# Design review: a minibinder against a nucleotide modification associated domain-containing protein

## The starting design and how it sits

The starting design is an 82-residue minibinder that lays two helices and an N-terminal loop against a largely helical face of its target, a nucleotide modification associated domain-containing protein. All structures and binding effects described here are computed, not measured.

Target sequence: MKNKDFNNILQDRLSKIELILVEKAKEYATEDRLHNFKIAGLINNMTISEALWGMATKHLVSIIDMVYGTIPKTEAMVDEKIGDMINYLILLEAVFLEELMKD

Starting binder sequence: FSFFYFFEDVEDFLDFLEKAFNYVMNSKDKEKRKEFLIFFKDAKKEVEELIAEGKLTNVTEEEEKKLEEFLDYAINQISELQ

This is the structural model for those sequences.
Amino acid sequence: MKNKDFNNILQDRLSKIELILVEKAKEYATEDRLHNFKIAGLINNMTISEALWGMATKHLVSIIDMVYGTIPKTEAMVDEKIGDMINYLILLEAVFLEELMKD
Amino acid sequence: FSFFYFFEDVEDFLDFLEKAFNYVMNSKDKEKRKEFLIFFKDAKKEVEELIAEGKLTNVTEEEEKKLEEFLDYAINQISELQ
């Protein structure tokens, strides 16, 4: 893969991350970016980390299946599943950092 | 951010919403009622925006109606507890 093509992929991903995690967040009534995952933890009797990871693993399974060829790779599927997983990991990092601040 | 896209499909999202609703309706904690009311209002706003932008993909009109009706119902029921 040429450096230009890789850099375009990276810039497109960074823009999508910001759109989903920053731009869309401006319209919610809550000031807590983790509010939805705190709800998920409460209703499932789980920690926030456990609930968030449980939601993320569904997307991870799809990525694993594309790696081993049990499902086909399409541009739309790759974009969705890779993008979702990256966003989940950023949110999981935020959860861990919040937990560390309490300690 | 678009919380809806973290679910596999509408049925997965509806199952989450129903579980959240049942949890709060069985709770006597007034602060949890406020938190869940904010959650359902934000979810409704997100769904309305996805519909207006034509981004609620792979969802039938019947599923879309069921989703909107449940969100309205949940908000109304939780609001009556306030």
């Amino acid at each position: 893969m040429k450096n230009k093509d890789f850099n375009n992929i990276l810039q497109d991903r960074l823009s999508k991350i910001e759109l989903i995690l920053v731009e869309k967040a401006k319209e919610y009534a809550t000031e807590d970016r983790l509010h939805n995952f705190k709800i998920a933890g409460l209703i499932n009797n789980m920690t926030i980390s456990e609930a968030l990871w449980g939601m993320a693993t569904k997307h991870l399974v799809s990525i694993i299946d594309m790696v081993y060829g049990t499902i086909p790779k399409t541009e739309a599927m790759v974009d969705e599943k890779i993008g979702d997983m990256i966003n989940y990991l950023i949110l999981l990092e935020a959860v861990f950092l919040e937990e560390l601040m309490k300690d | 951010f678009s919380f809806f896209y973290f679910f596999e499909d509408v049925e997965d999202f509806l199952d989450f919403l129903e579980k959240a609703f049942n949890y709060v309706m069985n709770s006597k904690d007034k602060e949890k009622r406020k938190e869940f009311l904010i959650f359902f209002k934000d979810a409704k706003k997100e769904v309305e925006e996805l519909i207006a932008e034509g981004k609620l993909t792979n969802v039938t009109e019947e599923e879309e109606k069921k989703l909107e009706e449940f969100l309205d119902y949940a908000i109304n029921q939780i609001s009556e507890l306030q």

Binder helix 1 covers a hydrophobic patch formed by target Ile39, Ala40, Leu42 and Ile43. Helix 2 shares that patch, then runs past target His35 and along the target loop from Tyr28 to Thr30. The binder's N-terminal loop spreads Phe1, Phe3, Phe6 and Phe7 over a second patch that includes target Phe37, Met55, Tyr88 and Leu91. Each mutant is made from, and compared with, the best design so far, called the incumbent.

## The two helices and the N-terminal loop

Should the binder carry Y23F, its affinity for the target is predicted to hold about steady. Either ring on helix 1 rests against target Leu42 and Ile43, which suggests that the tyrosine hydroxyl adds little on this nonpolar surface. Tyr23 stays.

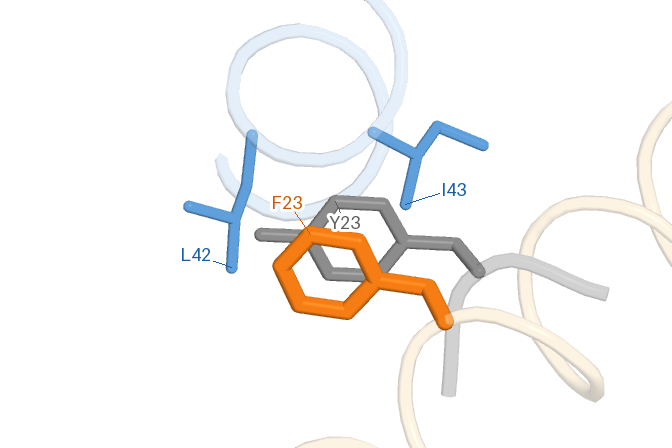
Y23F beside target Leu42 and Ile43, with the old side chain in gray, the new one in orange and target residues in blue. Here and below, any dashes link polar atoms that lie close in one sampled model; the discussion ignores those that don't recur across predictions.

The predicted affinity conferred by E49G roughly equals that of the incumbent. Binder Glu49, on helix 2, lies near the like charge of target Glu27, while glycine makes no lasting contact. Any relief of repulsion may be offset by glycine's poor fit to a helix, and the substitution is not kept.

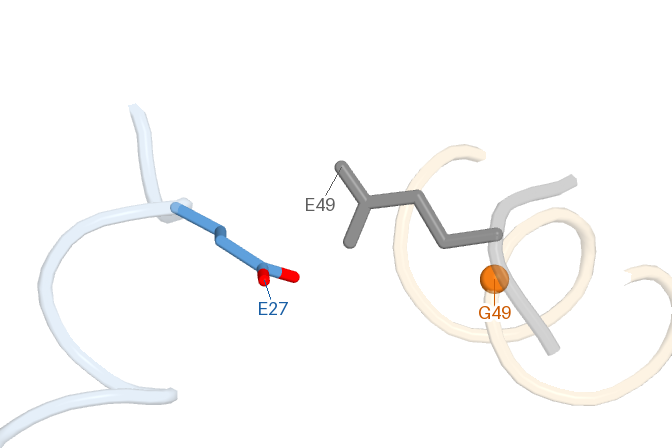
E49G beside target Glu27.

For F6W with Y23R, the predicted outcome is a large loss of affinity. In the incumbent, Phe6 touches target Asn87, Tyr88 and Leu91, with a backbone hydrogen bond to Tyr88, while Tyr23 covers target Leu42 and Ile43. The mutant cannot be placed reliably, so its contacts are unknown. A bulkier ring in the loop or a charge on the hydrophobic patch could each be responsible, and both are dropped.

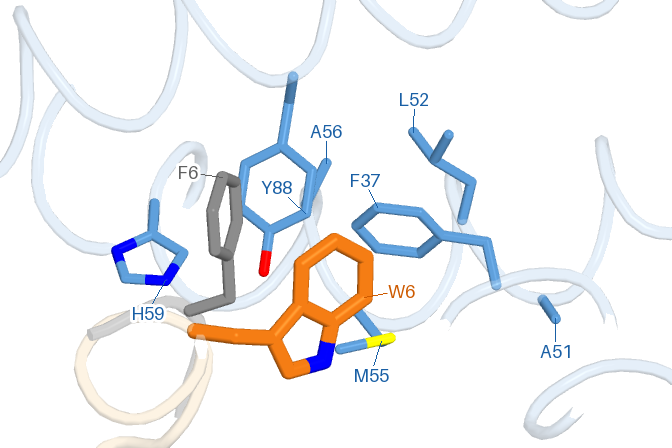
F6W, with the mutant overlaid on the earlier pose, among target residues including Phe37, Met55 and Tyr88.

## Helix 2 around target His35

E35Y appears, in the prediction, to improve binding to the target. The backbone hydrogen bond to target His35 survives, and the new ring also lies against target His35, Lys38 and Ile39. Tyrosine probably helps by burying surface that glutamate leaves open. Although binder Phe1 loses touch with target Phe37, this mutant becomes the incumbent.

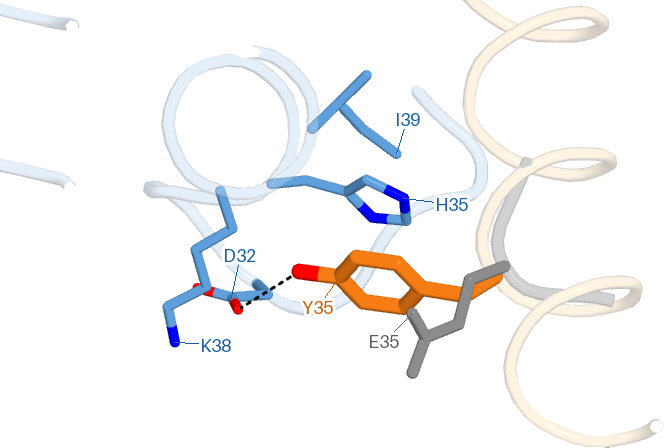
E35Y with target Asp32, His35, Lys38 and Ile39.

Should the binder carry I38L, its affinity is expected to fall. Binder Ile38 fits against target Ala29, Thr30 and His35, whereas leucine only grazes Ala29 and His35. The two side chains are the same size, so the position of the branch seems to matter. A hydrogen bond gained from binder Lys45 to the backbone of target Glu27 does not compensate, and Ile38 stays.

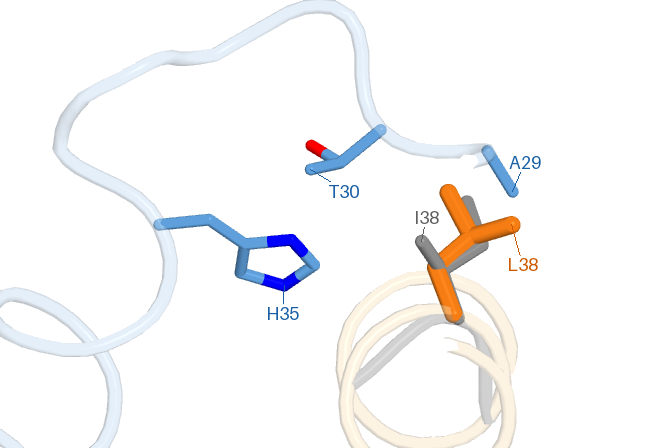
I38L with target Ala29, Thr30 and His35.

## The N-terminal loop over target Met55

The computed affinity conferred by F6M exceeds that of the incumbent. Binder Phe6 has shifted since the start and now meets target Phe37, Met55 and Tyr88, as does the methionine that replaces it. The contacts therefore do not explain the gain, though a flexible chain may settle there more easily than a rigid ring. Met6 is carried forward with Tyr35.

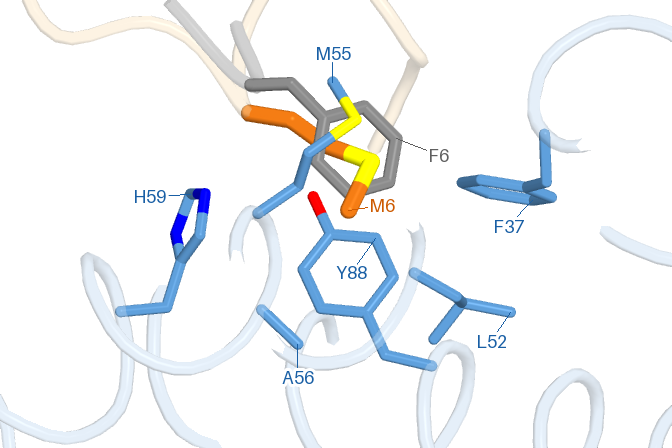
F6M among target residues including Phe37, Met55 and Tyr88.

For F3V, the predicted outcome is essentially no change in affinity. Valine keeps the contact with target Asn36 but gives up Phe37 and Met55. Binder Phe1 gains a backbone hydrogen bond to target Asn36, and binder Met6 trades target Tyr88 for Asn36. The loop may be rearranging to cover the loss, and the incumbent keeps Phe3.

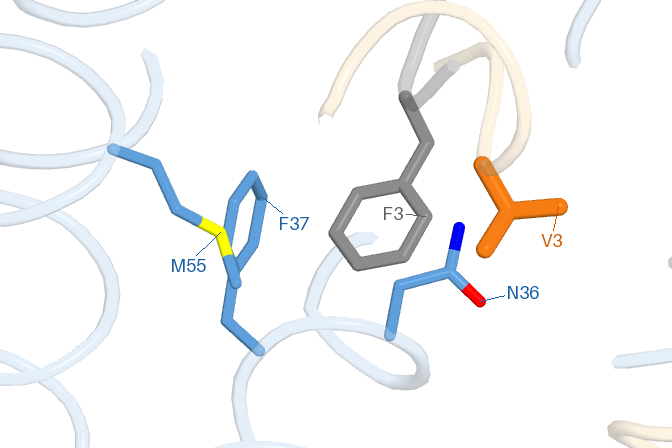
F3V with target Asn36, Phe37 and Met55.

## Contacts with target Ile43, Tyr28 and Met55

Y23S with K45Y appears to impair predicted binding severely. Serine loses target Leu42 and only brushes Ile43, while tyrosine at binder position 45 meets target Glu27 and Tyr28 as lysine does. Elsewhere, binder Phe3, Phe7 and Lys19 lose contacts, and binder Phe1 and Glu46 gain them. Uncovering the hydrophobic patch is the likelier cause, but neither substitution is tested alone, and neither is kept.

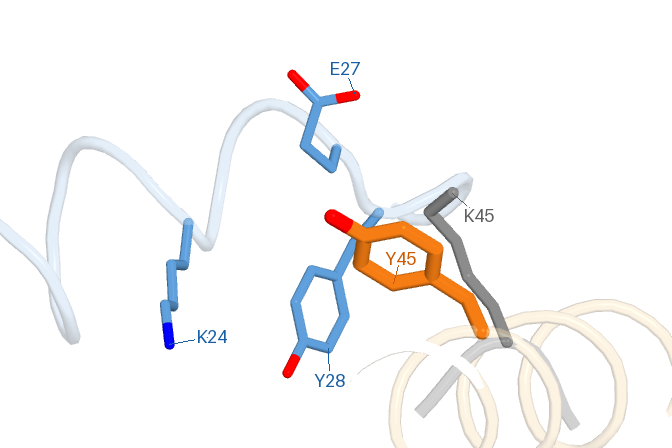
K45Y with target Lys24, Glu27 and Tyr28.

Should this incumbent carry Y23F, its modelled affinity will stay about level. Unlike serine, phenylalanine preserves the packing against target Leu42 and Ile43, consistent with the ring being the useful part. The incumbent is unchanged.

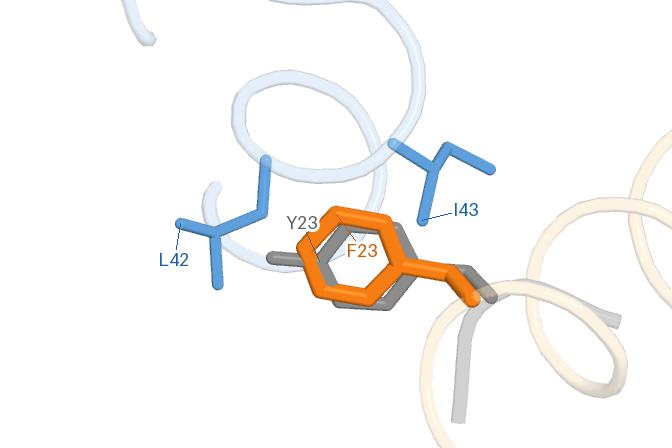
Y23F against target Leu42 and Ile43.

The expected affinity conferred by Y23F with E46D about matches that of the incumbent. The ring packs as before, and the shorter acid on helix 2 keeps its contact with target Tyr28 and adds a hydrogen bond to it. Binder Glu49 meanwhile loses the hydrogen bond it has acquired with that tyrosine, so the exchange may cancel out. Neither substitution is adopted.

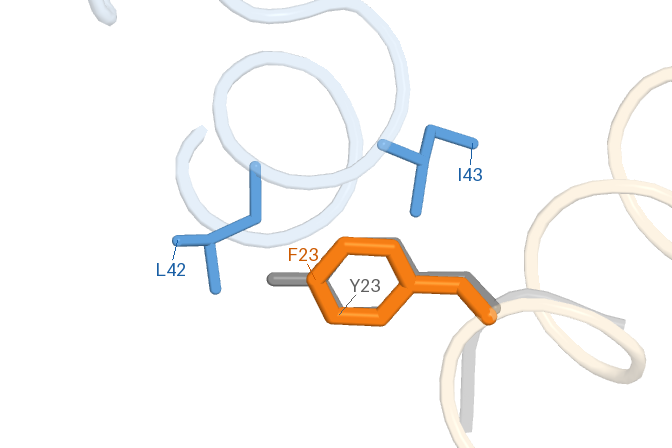
Y23F next to target Leu42 and Ile43.

For M6F with Y23F, the prediction is a loss of affinity. Both positions keep their target partners: Phe37, Met55 and Tyr88 for the first, Leu42 and Ile43 for the second. Because Y23F alone is neutral in this incumbent, the loss points to the return of Phe6, in agreement with the earlier gain from F6M. Met6 and Tyr23 stay.

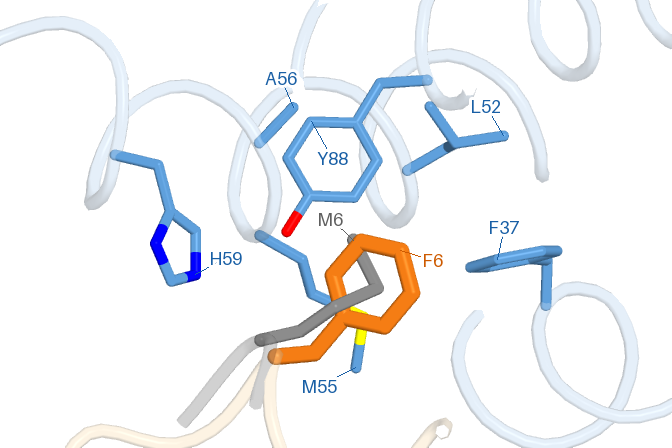
M6F among target residues including Phe37, Met55 and Tyr88.

## Polar positions along the helices

E49T appears to have little effect on computed binding. Threonine removes the negative charge near target Glu27, which it scarcely reaches, but also gives up the hydrogen bond to target Tyr28. Binder Glu46 takes over that bond, while binder Lys45 slips off the same tyrosine. These changes seem to balance, and Glu49 remains.

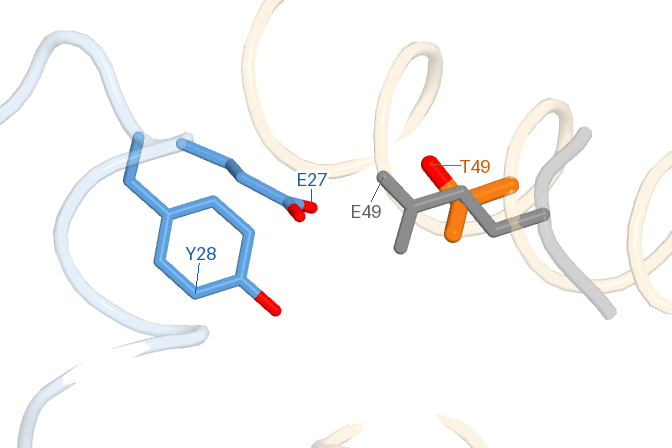
E49T with target Glu27 and Tyr28.

Should the binder carry the reversion Y35E, its predicted affinity will fall. Glutamate keeps the backbone hydrogen bond to target His35 and adds another hydrogen bond to it, but the packing against target His35, Lys38 and Ile39 disappears. Covering this surface seems to be worth more than the extra polar contact, so Tyr35 stays.

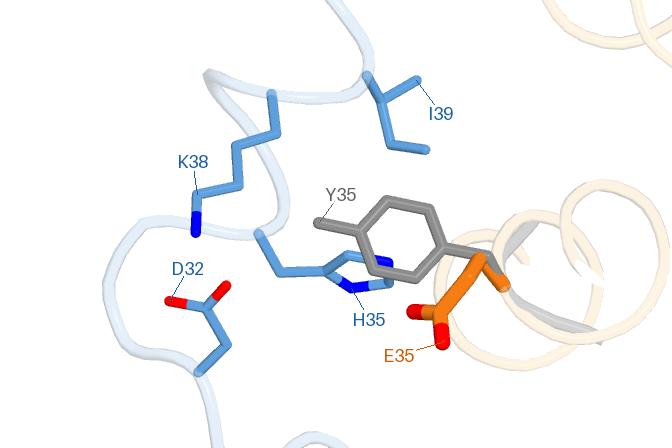
Y35E with target Asp32, His35, Lys38 and Ile39.

The modelled affinity conferred by D12Y with D42S trails that of the incumbent. Binder Asp12, on helix 1, no longer holds its initial salt bridge to target Lys58, and tyrosine finds no stable partner either. Binder Asp42, on helix 2, lies against target Tyr28 and Ala29 and hydrogen bonds to the backbone of Ala29 and Thr30. Serine loses those bonds, and binder Ile38, Lys45 and Glu49 also lose contacts with that loop. D42S is the likelier cause, though it is not isolated, and both are dropped.

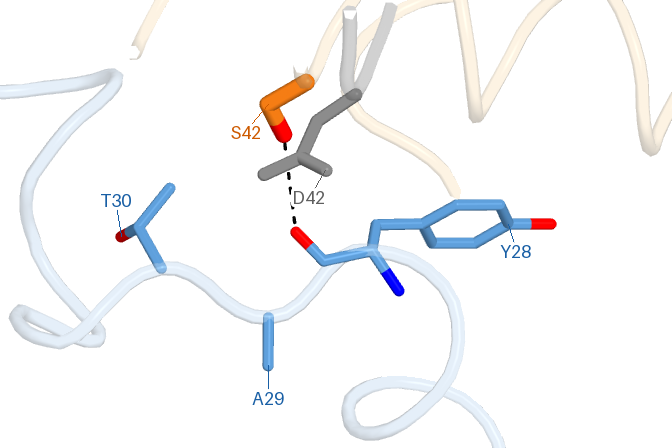
D42S with target Tyr28, Ala29 and Thr30.

For K19V with E49H, the predicted outcome is weaker binding. Valine on helix 1 still touches target Ile43 but cannot make lysine's hydrogen bond to target Asn44. Histidine hydrogen bonds to target Glu27 and leans on Tyr28 instead of bonding to it, while binder Lys45 loses target Glu27. Either site could account for the loss, and the incumbent stands.

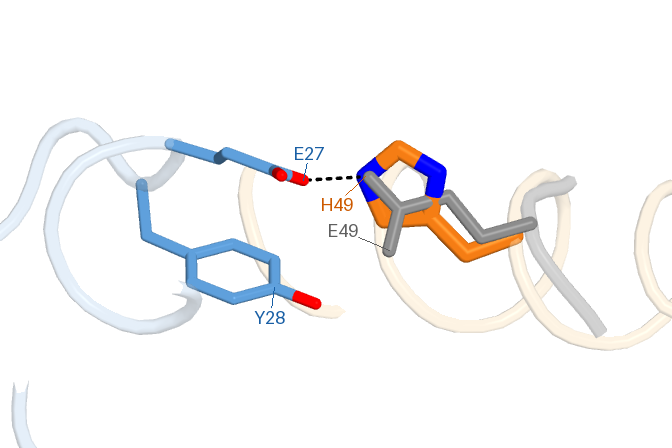
E49H with target Glu27 and Tyr28.

## The N-terminal loop between target Met55 and Asp84

F7K appears to leave predicted binding much as it is. Lysine abandons target Met55 and only skims Glu80. Binder Glu8 gains a salt bridge with target Lys81 and binder Phe1 reaches target Asp84, while binder Met6 loses target Phe37 and binder Glu49 its bond to target Tyr28. The loop again seems able to trade contacts, and Phe7 is retained.

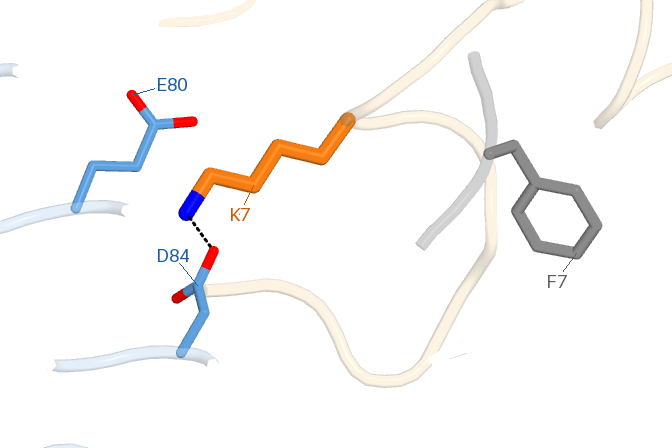
F7K near target Glu80 and Asp84, with the old binder overlaid on the new pose.

Should the binder carry Y5F and M6A, its affinity is predicted to rise. Either ring at position 5 only grazes target His59, and alanine keeps target Met55 while releasing Phe37 and Tyr88. Binder Phe1 gains target Asp84, but binder Phe3 and Phe7 lose target Phe37 and Met55 respectively. These contacts do not readily explain the gain. A smaller residue may let the loop seat better, but neither substitution can be credited alone. Both enter the incumbent.

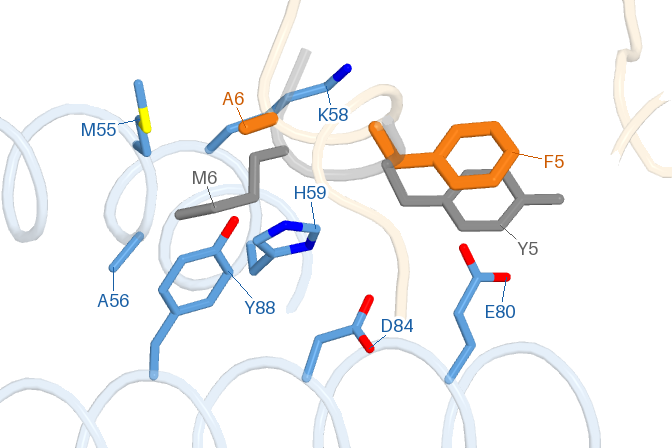
M6A and Y5F among target residues including Met55, His59, Asp84 and Tyr88.

## The helices at target Thr30 and Leu42

The predicted affinity conferred by D42E falls far below that of the incumbent. Glutamate retains the contacts with target Tyr28 and Ala29, including the backbone hydrogen bond to Ala29, but loses the bond to Thr30. Binder Ile38 and Lys45 also part from target Ala29 and Glu27 respectively. With the charge unchanged, the extra methylene probably misplaces the carboxylate against the target backbone. Asp42 stays.

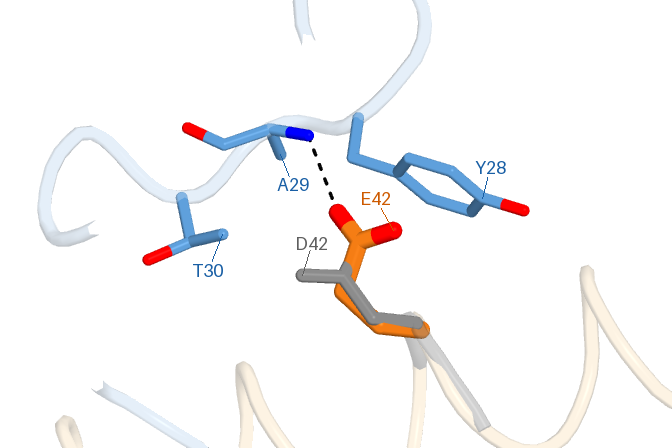
D42E with target Tyr28, Ala29 and Thr30.

For Y23F in this incumbent, the predicted outcome is again no appreciable change in affinity. The ring covers target Leu42 and Ile43 with or without its hydroxyl, and Tyr23 is retained.

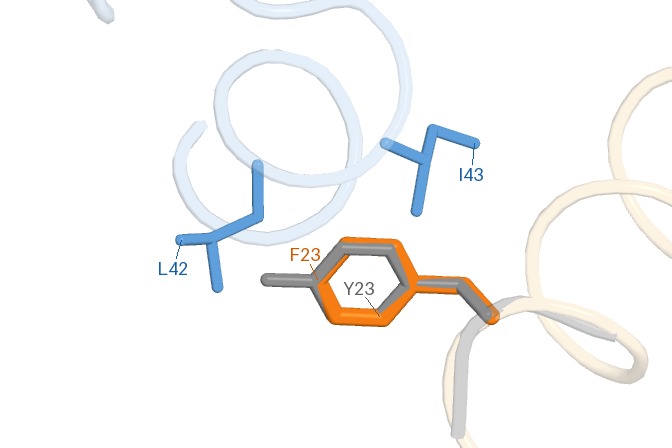
Y23F alongside target Leu42 and Ile43.

## The whole interface

The best design carries Y5F, F6A (by way of methionine) and E35Y. It is predicted to bind far better than the starting design, and its interface is modelled with confidence.

Final binder sequence: FSFFFAFEDVEDFLDFLEKAFNYVMNSKDKEKRKYFLIFFKDAKKEVEELIAEGKLTNVTEEEEKKLEEFLDYAINQISELQ

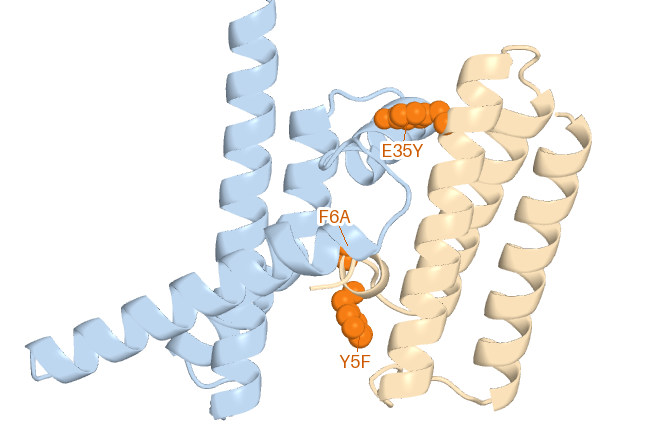
The final complex, with the target in pale blue, the binder in pale orange and side chains that differ from the start as orange spheres.

The predictions favor hydrophobic cover for target Ile39, Leu42 and Ile43. Binder Phe16, Ala20, Phe36 and Phe39 supply much of it, though none is varied here. Position 23 accepts tyrosine or phenylalanine, while serine and arginine each appear in double mutants that fare far worse. At position 35, tyrosine is preferred to glutamate, apparently for its packing against target His35, Lys38 and Ile39.

Along the target loop from Tyr28 to Thr30, the predictions favor an exact fit: isoleucine at binder position 38, and aspartate at 42 to bond with the target backbone. Even the conservative replacements I38L and D42E are best avoided. Binder Lys19 may also be worth keeping for its hydrogen bond to target Asn44, whereas removing the charge at position 49 brings no predicted gain.

The binder's N-terminal loop is more forgiving, tolerating valine at position 3 or lysine at 7. At position 6, the predictions favor methionine, or alanine alongside Phe5, over a bulky aromatic ring.